The target is a bacterial transmembrane anchor protein, or possibly one domain of it: MIANEAPFQTKEMMLVLQPNEGAEIKAAMREGDSFVFTWKAEGGAVNFDMHGEPPNAGDQFSSYWRDREQTAAHGNFIAPFDGAHGWYWSNKGTQPVTVIVRVSGFFEKLYRP

The starting binder is this nanobody: QVQLVESGGGLVRPGGSLRLSCAASGSTSSIRFMGWYRQAPGKQRELVARIGYHLTTEYADSVKGRFTISRDNAKNAVYLQMNSLKPEDTAVYYCNAQLGYTSDDTYWGQGTQVTVSS

Backbone model:
Amino acid sequence: MIANEAPFQTKEMMLVLQPNEGAEIKAAMREGDSFVFTWKAEGGAVNFDMHGEPPNAGDQFSSYWRDREQTAAHGNFIAPFDGAHGWYWSNKGTQPVTVIVRVSGFFEKLYRP
Amino acid sequence: QVQLVESGGGLVRPGGSLRLSCAASGSTSSIRFMGWYRQAPGKQRELVARIGYHLTTEYADSVKGRFTISRDNAKNAVYLQMNSLKPEDTAVYYCNAQLGYTSDDTYWGQGTQVTVSS
Repeated sequence: MIANEAPFQTKEMMLVLQPNEGAEIKAAMREGDSFVFTWKAEGGAVNFDMHGEPPNAGDQFSSYWRDREQTAAHGNFIAPFDGAHGWYWSNKGTQPVTVIVRVSGFFEKLYRP
Repeated sequence: QVQLVESGGGLVRPGGSLRLSCAASGSTSSIRFMGWYRQAPGKQRELVARIGYHLTTEYADSVKGRFTISRDNAKNAVYLQMNSLKPEDTAVYYCNAQLGYTSDDTYWGQGTQVTVSS
């Protein structure tokens, strides 16, 4: 196992999505950095796409996991390349939905783009 | 919410050209992809061309070399230059915008008719 340069950390972030809104949370990571994550949606279900974007890649991205009408997901992630890796959630319901994501592991920062 | 308005359709003879335009209004910041789909009577809607915010393009095989998609991010507009038109290009052309990474964050225009006929 290659030792990571980023410190181990745990971060939590929250989004409120009105009906028909979508938003992202991303982690800045180097290739080989890893984290475990959990997110949950309160107030309704969301559609999501978990993906990565290399720096300066234009419109390119790599989708890792997508699903519809979910209220939670959990997993391990190892960054396959330097870049921004994270989630997009969308609320296609009729009520506001709060998404809370918690990430533990090695990354530079967790942020809203 | 995003509203899309197409223009530029019409009747043209085979071999002719048309330029389609689509303007987006409303909550347009973060439109990741814009594009054009078409649907002929009795057929399924199909992708014609798609362009990302950073101008990466994708075309259906049937239009490569004849159609060119372009995008003006300042105007939130997308354009389709259609050259060397063929009767099989006859369809209603729909503008499409995708705000996120999933197909369910998409918006559609009302469509504009393109007819290629002698």

The site spans several target strands, rich in charged residues, and the loops carrying G58, D59, F61 and K92. The nanobody's CDR2 wraps around target D59, while R32 in CDR1 pairs with target E53. From CDR3, Y101 lies against target E24, D49, H51, F61 and Y88, and D104 and D105 form salt bridges with target R68 and K92.

All structures and binding effects here come from prediction, not laboratory measurement. Each design edits the parent, the best nanobody so far, and is compared with it. Numbering is sequential along each chain, with no antibody scheme.

## Design 1: CDR2 and CDR3

H54->L/Y101->I is predicted to weaken binding, and no reliable pose emerges. In the parent, H54 rests on target G58 and D59, and Y101 hydrogen-bonds to target E24 and E53. Isoleucine has neither tyrosine's ring nor its hydroxyl, a plausible cost beside those acids.

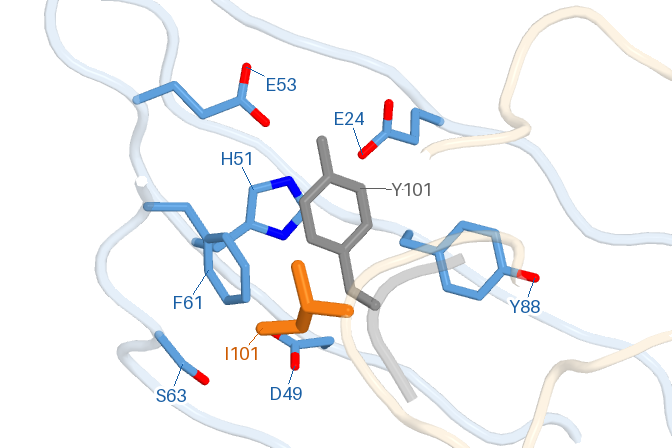
Y101->I near target E24, H51 and E53, with the old side chain gray, the new one orange and target residues blue. Dashes in these pictures mark polar contacts in a single prediction; some don't hold up in repeat predictions, and the text doesn't count them.

## Design 2: CDR1 and CDR3

With R32->F/Y107->M, predicted binding weakens and the placement becomes uncertain. Phenylalanine cannot replace the salt bridge from R32 to target E53. Y107 only grazes target N20, so the lost charge is the likelier cause.

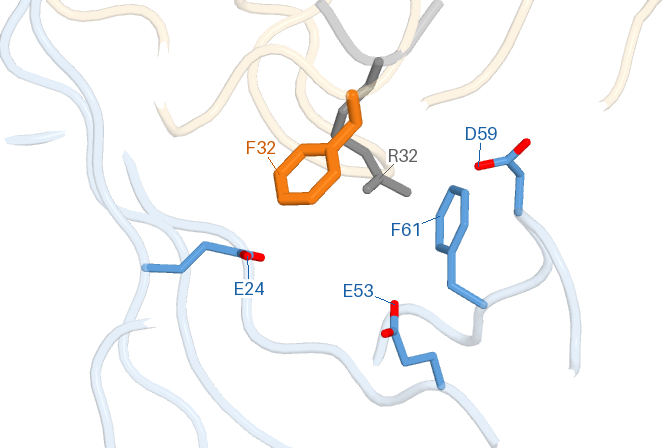
R32->F near target E24, E53 and F61.

## Design 3: An aromatic and an acid

Y53->F/D104->S is also expected to weaken binding, leaving no trustworthy pose. The nanobody's Y53 binds target D59 through its backbone, which phenylalanine shares. D104 hydrogen-bonds to target N47 and pairs with R68, and a neutral serine presumably cannot match that.

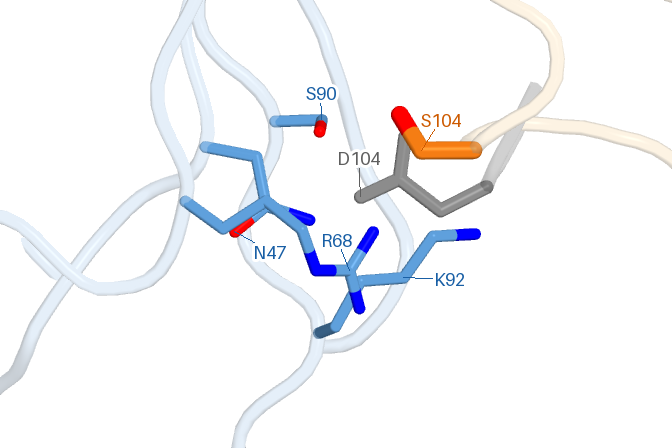
D104->S near target N47, R68 and K92.

## Design 4: Leucine and arginine

G52->L/Y101->R is predicted to weaken binding sharply, with no dependable pose. G52 brushes target D59 and may have little room for a side chain. Arginine might seem suited to the acids around Y101, but it gives up the aromatic ring that fits among them.

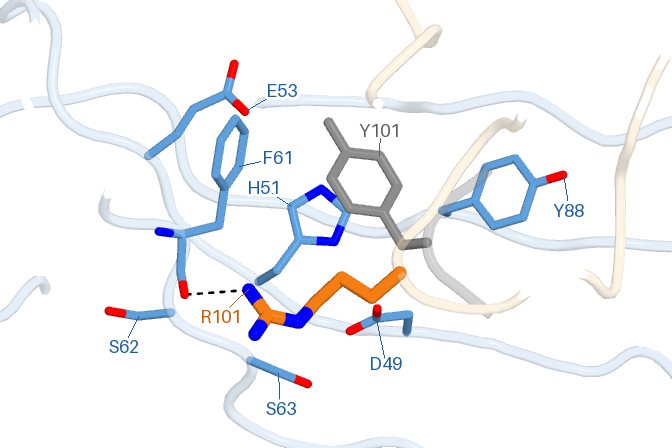
Y101->R near target D49, H51, E53 and F61.

## Design 5: Neighbors in CDR3

Modelled binding weakens with G100->R/Y101->H, and the complex is unresolved. Arginine adds bulk where G100 only skims target Y88. Histidine keeps a ring but may be too short to make all of Y101's hydrogen bonds.

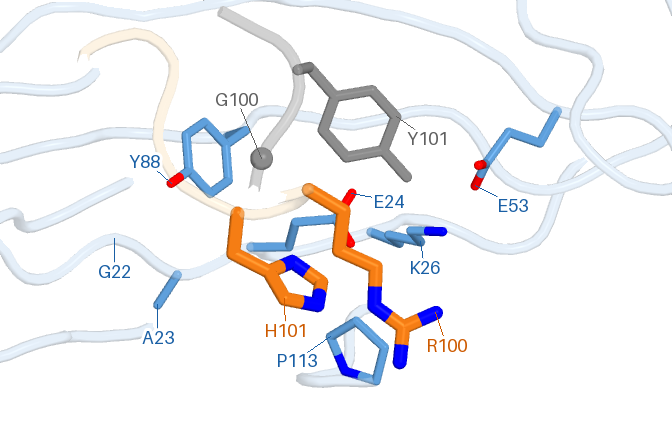
G100->R/Y101->H, laid onto the parent's pose, near target E24, K26, E53 and Y88.

## Design 6: Neighbors in CDR2

G52->Q/Y53->E is predicted to weaken binding and yields no convincing pose. Both parent residues sit by target D59, with Y53 bonded to it through the backbone. Crowding from glutamine or repulsion from glutamate could disturb that arrangement.

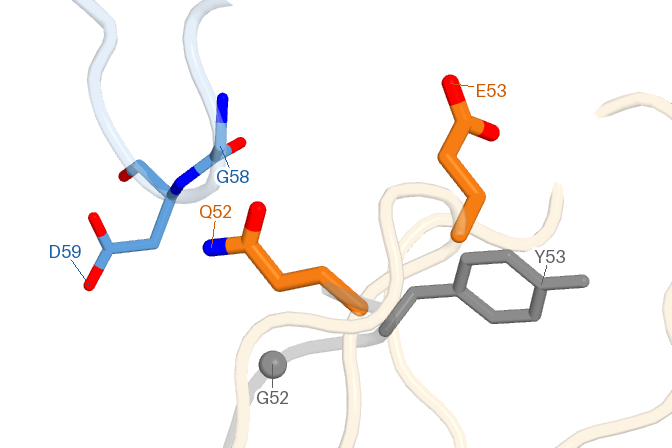
G52->Q/Y53->E near target G58 and D59.

## Design 7: Both tyrosines

For Y53->G/Y101->E, the prediction is weaker binding without a settled pose. Glycine may loosen the backbone that holds target D59. Glutamate replaces Y101's ring with a negative charge among target E24, D49 and E53, where repulsion is likely.

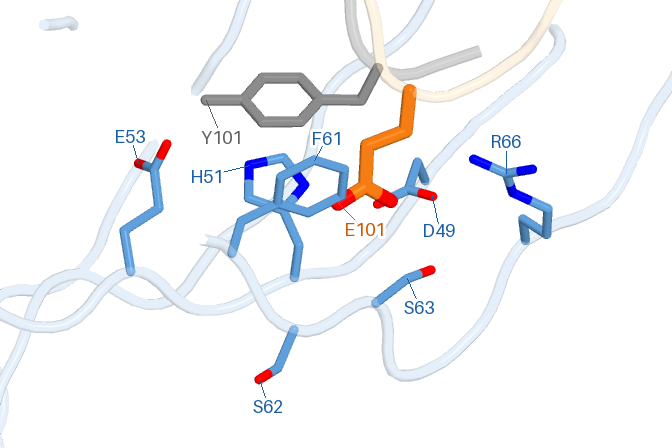
Y101->E, laid onto the parent's pose, near target D49, H51 and E53.

## Design 8: Asparagine and leucine

Y53->N/Y101->L is expected to weaken binding, and its position on the target is unclear. Asparagine could still offer a backbone bond to target D59. Leucine cannot reproduce Y101's bonds to target E24 and E53, which suggests hydrophobicity alone is insufficient here.

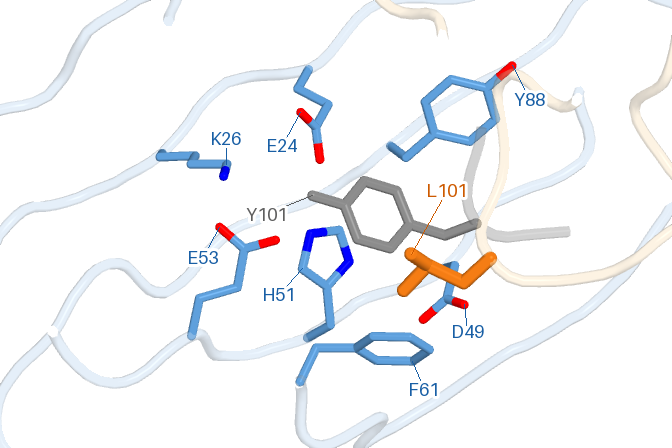
Y101->L near target E24, H51, E53 and F61.

## Design 9: CDR1 and CDR2

R32->S/G52->N weakens predicted binding and leaves the pose in doubt. Serine removes the charge that pairs with target E53, while asparagine fills space that glycine leaves beside target D59. Either could be responsible.

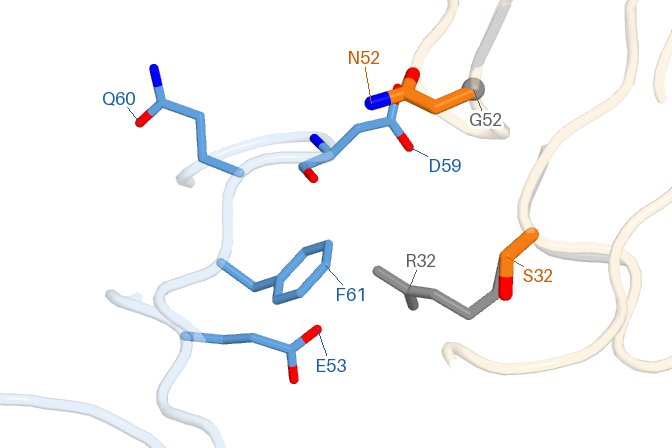
R32->S/G52->N, laid onto the parent's pose, near target E53, D59 and F61.

## Design 10: Along the CDR2 backbone

Y53->G/L55->I is predicted to weaken binding, with no firm placement. Both parent residues hold target D59 through backbone atoms, so the contacts offer no direct explanation. A change in loop shape is possible.

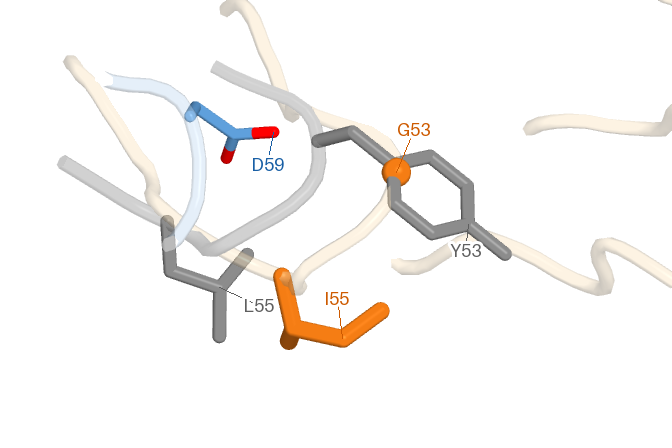
Y53->G/L55->I near target D59.

## Design 11: Positive charges in CDR2

Under H54->K/T56->R, computed binding weakens and no credible pose remains. Positive charges look attractive near target D59, but T56 already grips it through both side chain and backbone. A long arginine probably cannot copy that compact geometry.

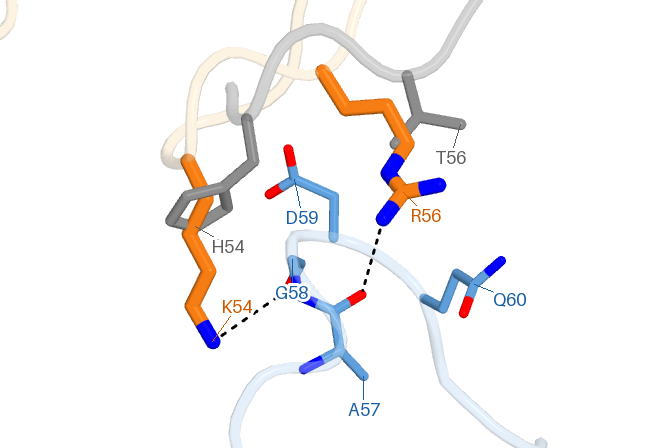
H54->K/T56->R near target G58, D59 and Q60.

## Design 12: Aspartate and lysine

S30->D/H54->K is predicted to strengthen binding and becomes the parent. S30 has no steady contact, whereas D30 rests on target G22 and hydrogen-bonds to its backbone. K54 keeps histidine's contacts with target G58 and D59, and its charge may suit the aspartate.

Elsewhere, T56 gains a bond to target D59's backbone, while D104 loses contact with target K92 and D105 stops packing on target Y88. Neither edit can be credited alone.

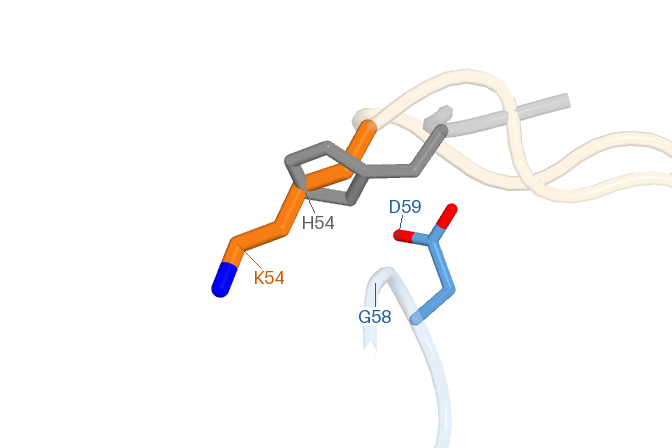
H54->K near target G58 and D59.

## Design 13: Aromatics in CDR1 and CDR3

F33->Y/Y101->L is predicted to weaken binding greatly, and the pose becomes unreliable. Tyrosine adds a hydroxyl where F33 leans on target D59. Leucine again removes the ring and hydroxyl serving target E24, H51 and E53, the more obvious loss.

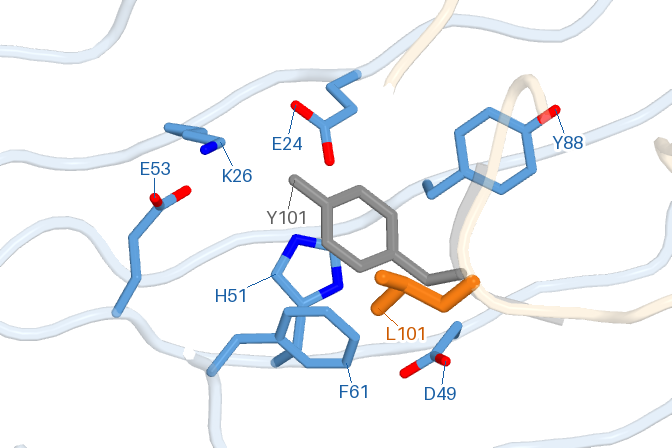
Y101->L near target E24, H51, E53 and Y88.

## Design 14: Tyrosine and leucine

L55->Y/T102->L strengthens predicted binding, and both edits carry forward. Y55 makes the same backbone bond to target D59 as leucine. T102 only grazes target F48 and D49, while L102 settles against target N47 and Y88. That added packing may explain the gain, though the edits are not tested separately.

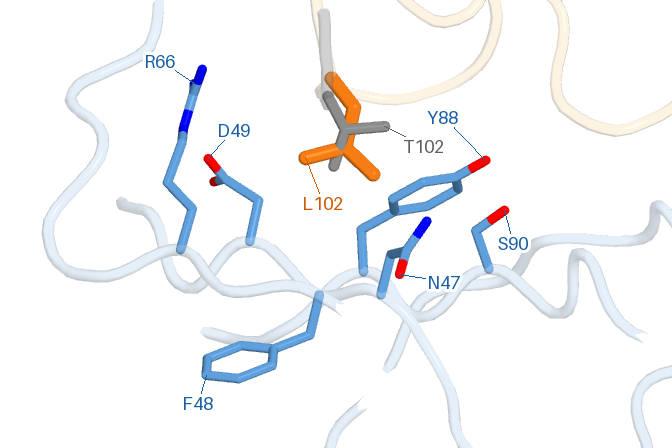
T102->L near target N47, F48, D49 and Y88.

## Design 15: Asparagine and histidine

Y53->N/Y101->H is expected to weaken binding. N53 retains the backbone bond to target D59. H101 keeps most of tyrosine's packing and hydrogen-bonds to target H51 and E53, but loses the parent's bonds to E24 and K26, perhaps through shorter reach.

D30 also loses its bonds to target G22 and Y88. Extra contacts from L102 and D105 apparently do not compensate.

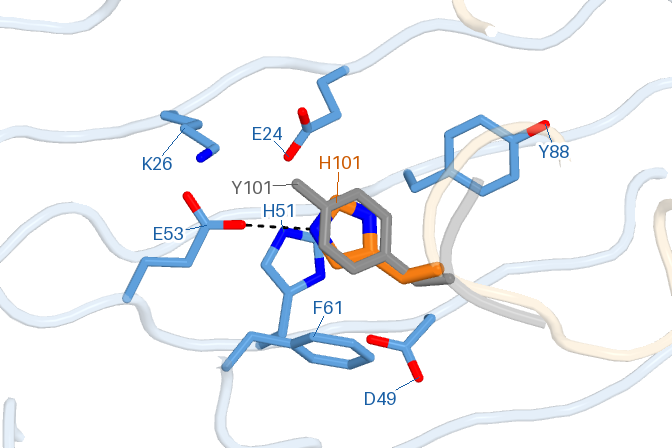
Y101->H near target E24, K26, H51 and E53.

## Design 16: Phenylalanine and glutamate

With Y53->F/K54->E, modelled binding weakens. Both positions keep their contacts, and L102 and D105 even gain some, so contacts do not explain the result. Reversing the charge beside target D59 may introduce repulsion.

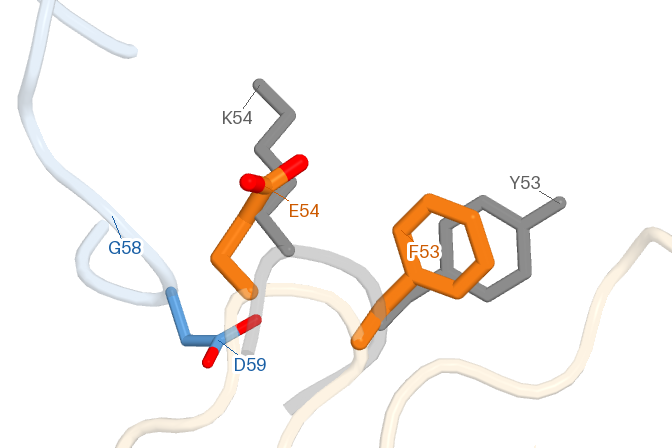
Y53->F/K54->E near target G58 and D59.

## Design 17: Isoleucine and tryptophan

Y53->I/L102->W is predicted to strengthen binding, making it the new parent. I53 preserves the backbone bond to target D59. W102 keeps leucine's contacts with target N47 and Y88 and spreads onto F48, R66, D67 and R68. The broad indole plausibly suits this surface, though I53 may contribute too.

Next door, Y101 gains a hydrogen bond to target H51 and stops packing on target E53.

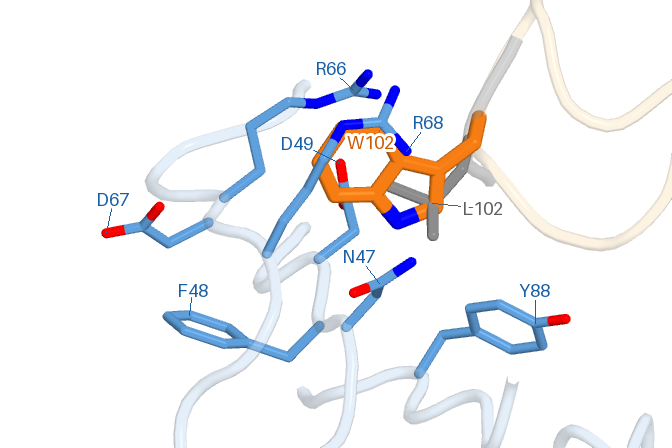
L102->W near target N47, F48, R66, D67, R68 and Y88.

## Design 18: Branched side chains

I53->V/G100->I is predicted to weaken binding steeply, with no secure pose. Valine is a modest change at a position that binds target D59 through its backbone. Isoleucine in place of G100, which skims target Y88, seems more disruptive and may distort the loop carrying Y101 and W102.

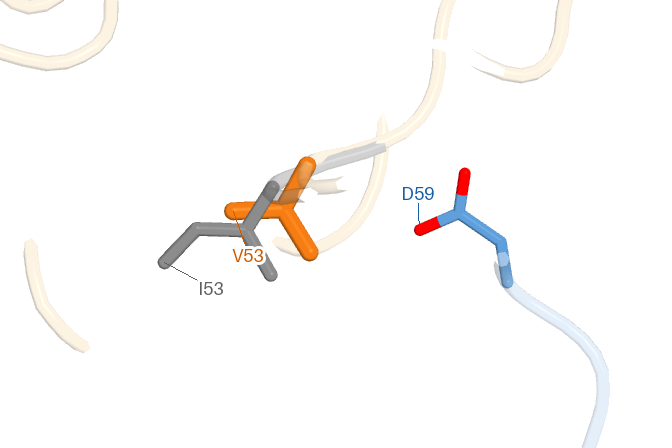
I53->V near target D59.

## What the target wants

Design 17 is the best overall, with a confidently modelled interface and far stronger predicted binding than the start. It carries S30->D/Y53->I/H54->K/L55->Y/T102->W.

Its sequence is: QVQLVESGGGLVRPGGSLRLSCAASGSTSDIRFMGWYRQAPGKQRELVARIGIKYTTEYADSVKGRFTISRDNAKNAVYLQMNSLKPEDTAVYYCNAQLGYWSDDTYWGQGTQVTVSS

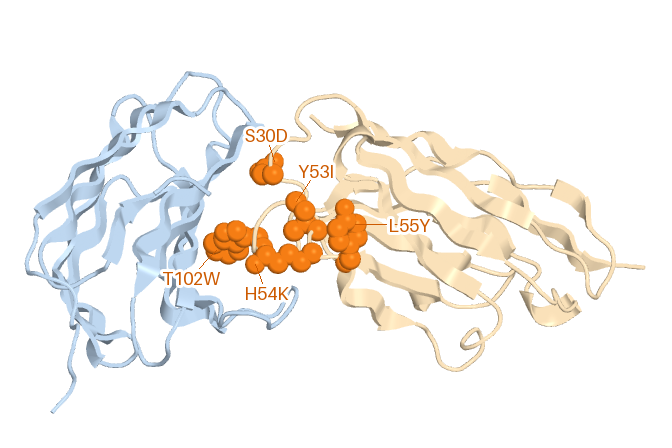
The final complex, with the target pale blue, the nanobody pale orange and side chains that differ from the start as orange spheres.

Because every design pairs two edits, single-position preferences remain inferences. In CDR3, the predictions favor tyrosine at 101, bringing a ring and a hydroxyl to the target patch around E24, H51 and E53. Every design replacing it fares worse. Beside it, they favor a large hydrophobic side chain at 102, with tryptophan covering the most target residues.

Around target D59, they favor a CDR2 that preserves its backbone bonds from positions 53 to 56, with isoleucine at 53, lysine at 54, tyrosine at 55 and a compact threonine at 56. F33 supports that grip. Around the edges, the nanobody's D30 meets target G22 and Y88, its R32 pairs with target E53, and its D104 and D105 pair with target R68 and K92.

The predictions argue against removing the charges at 32 and 104, placing acids at 53, 54 or 101, and adding side chains to the glycines at 52 and 100.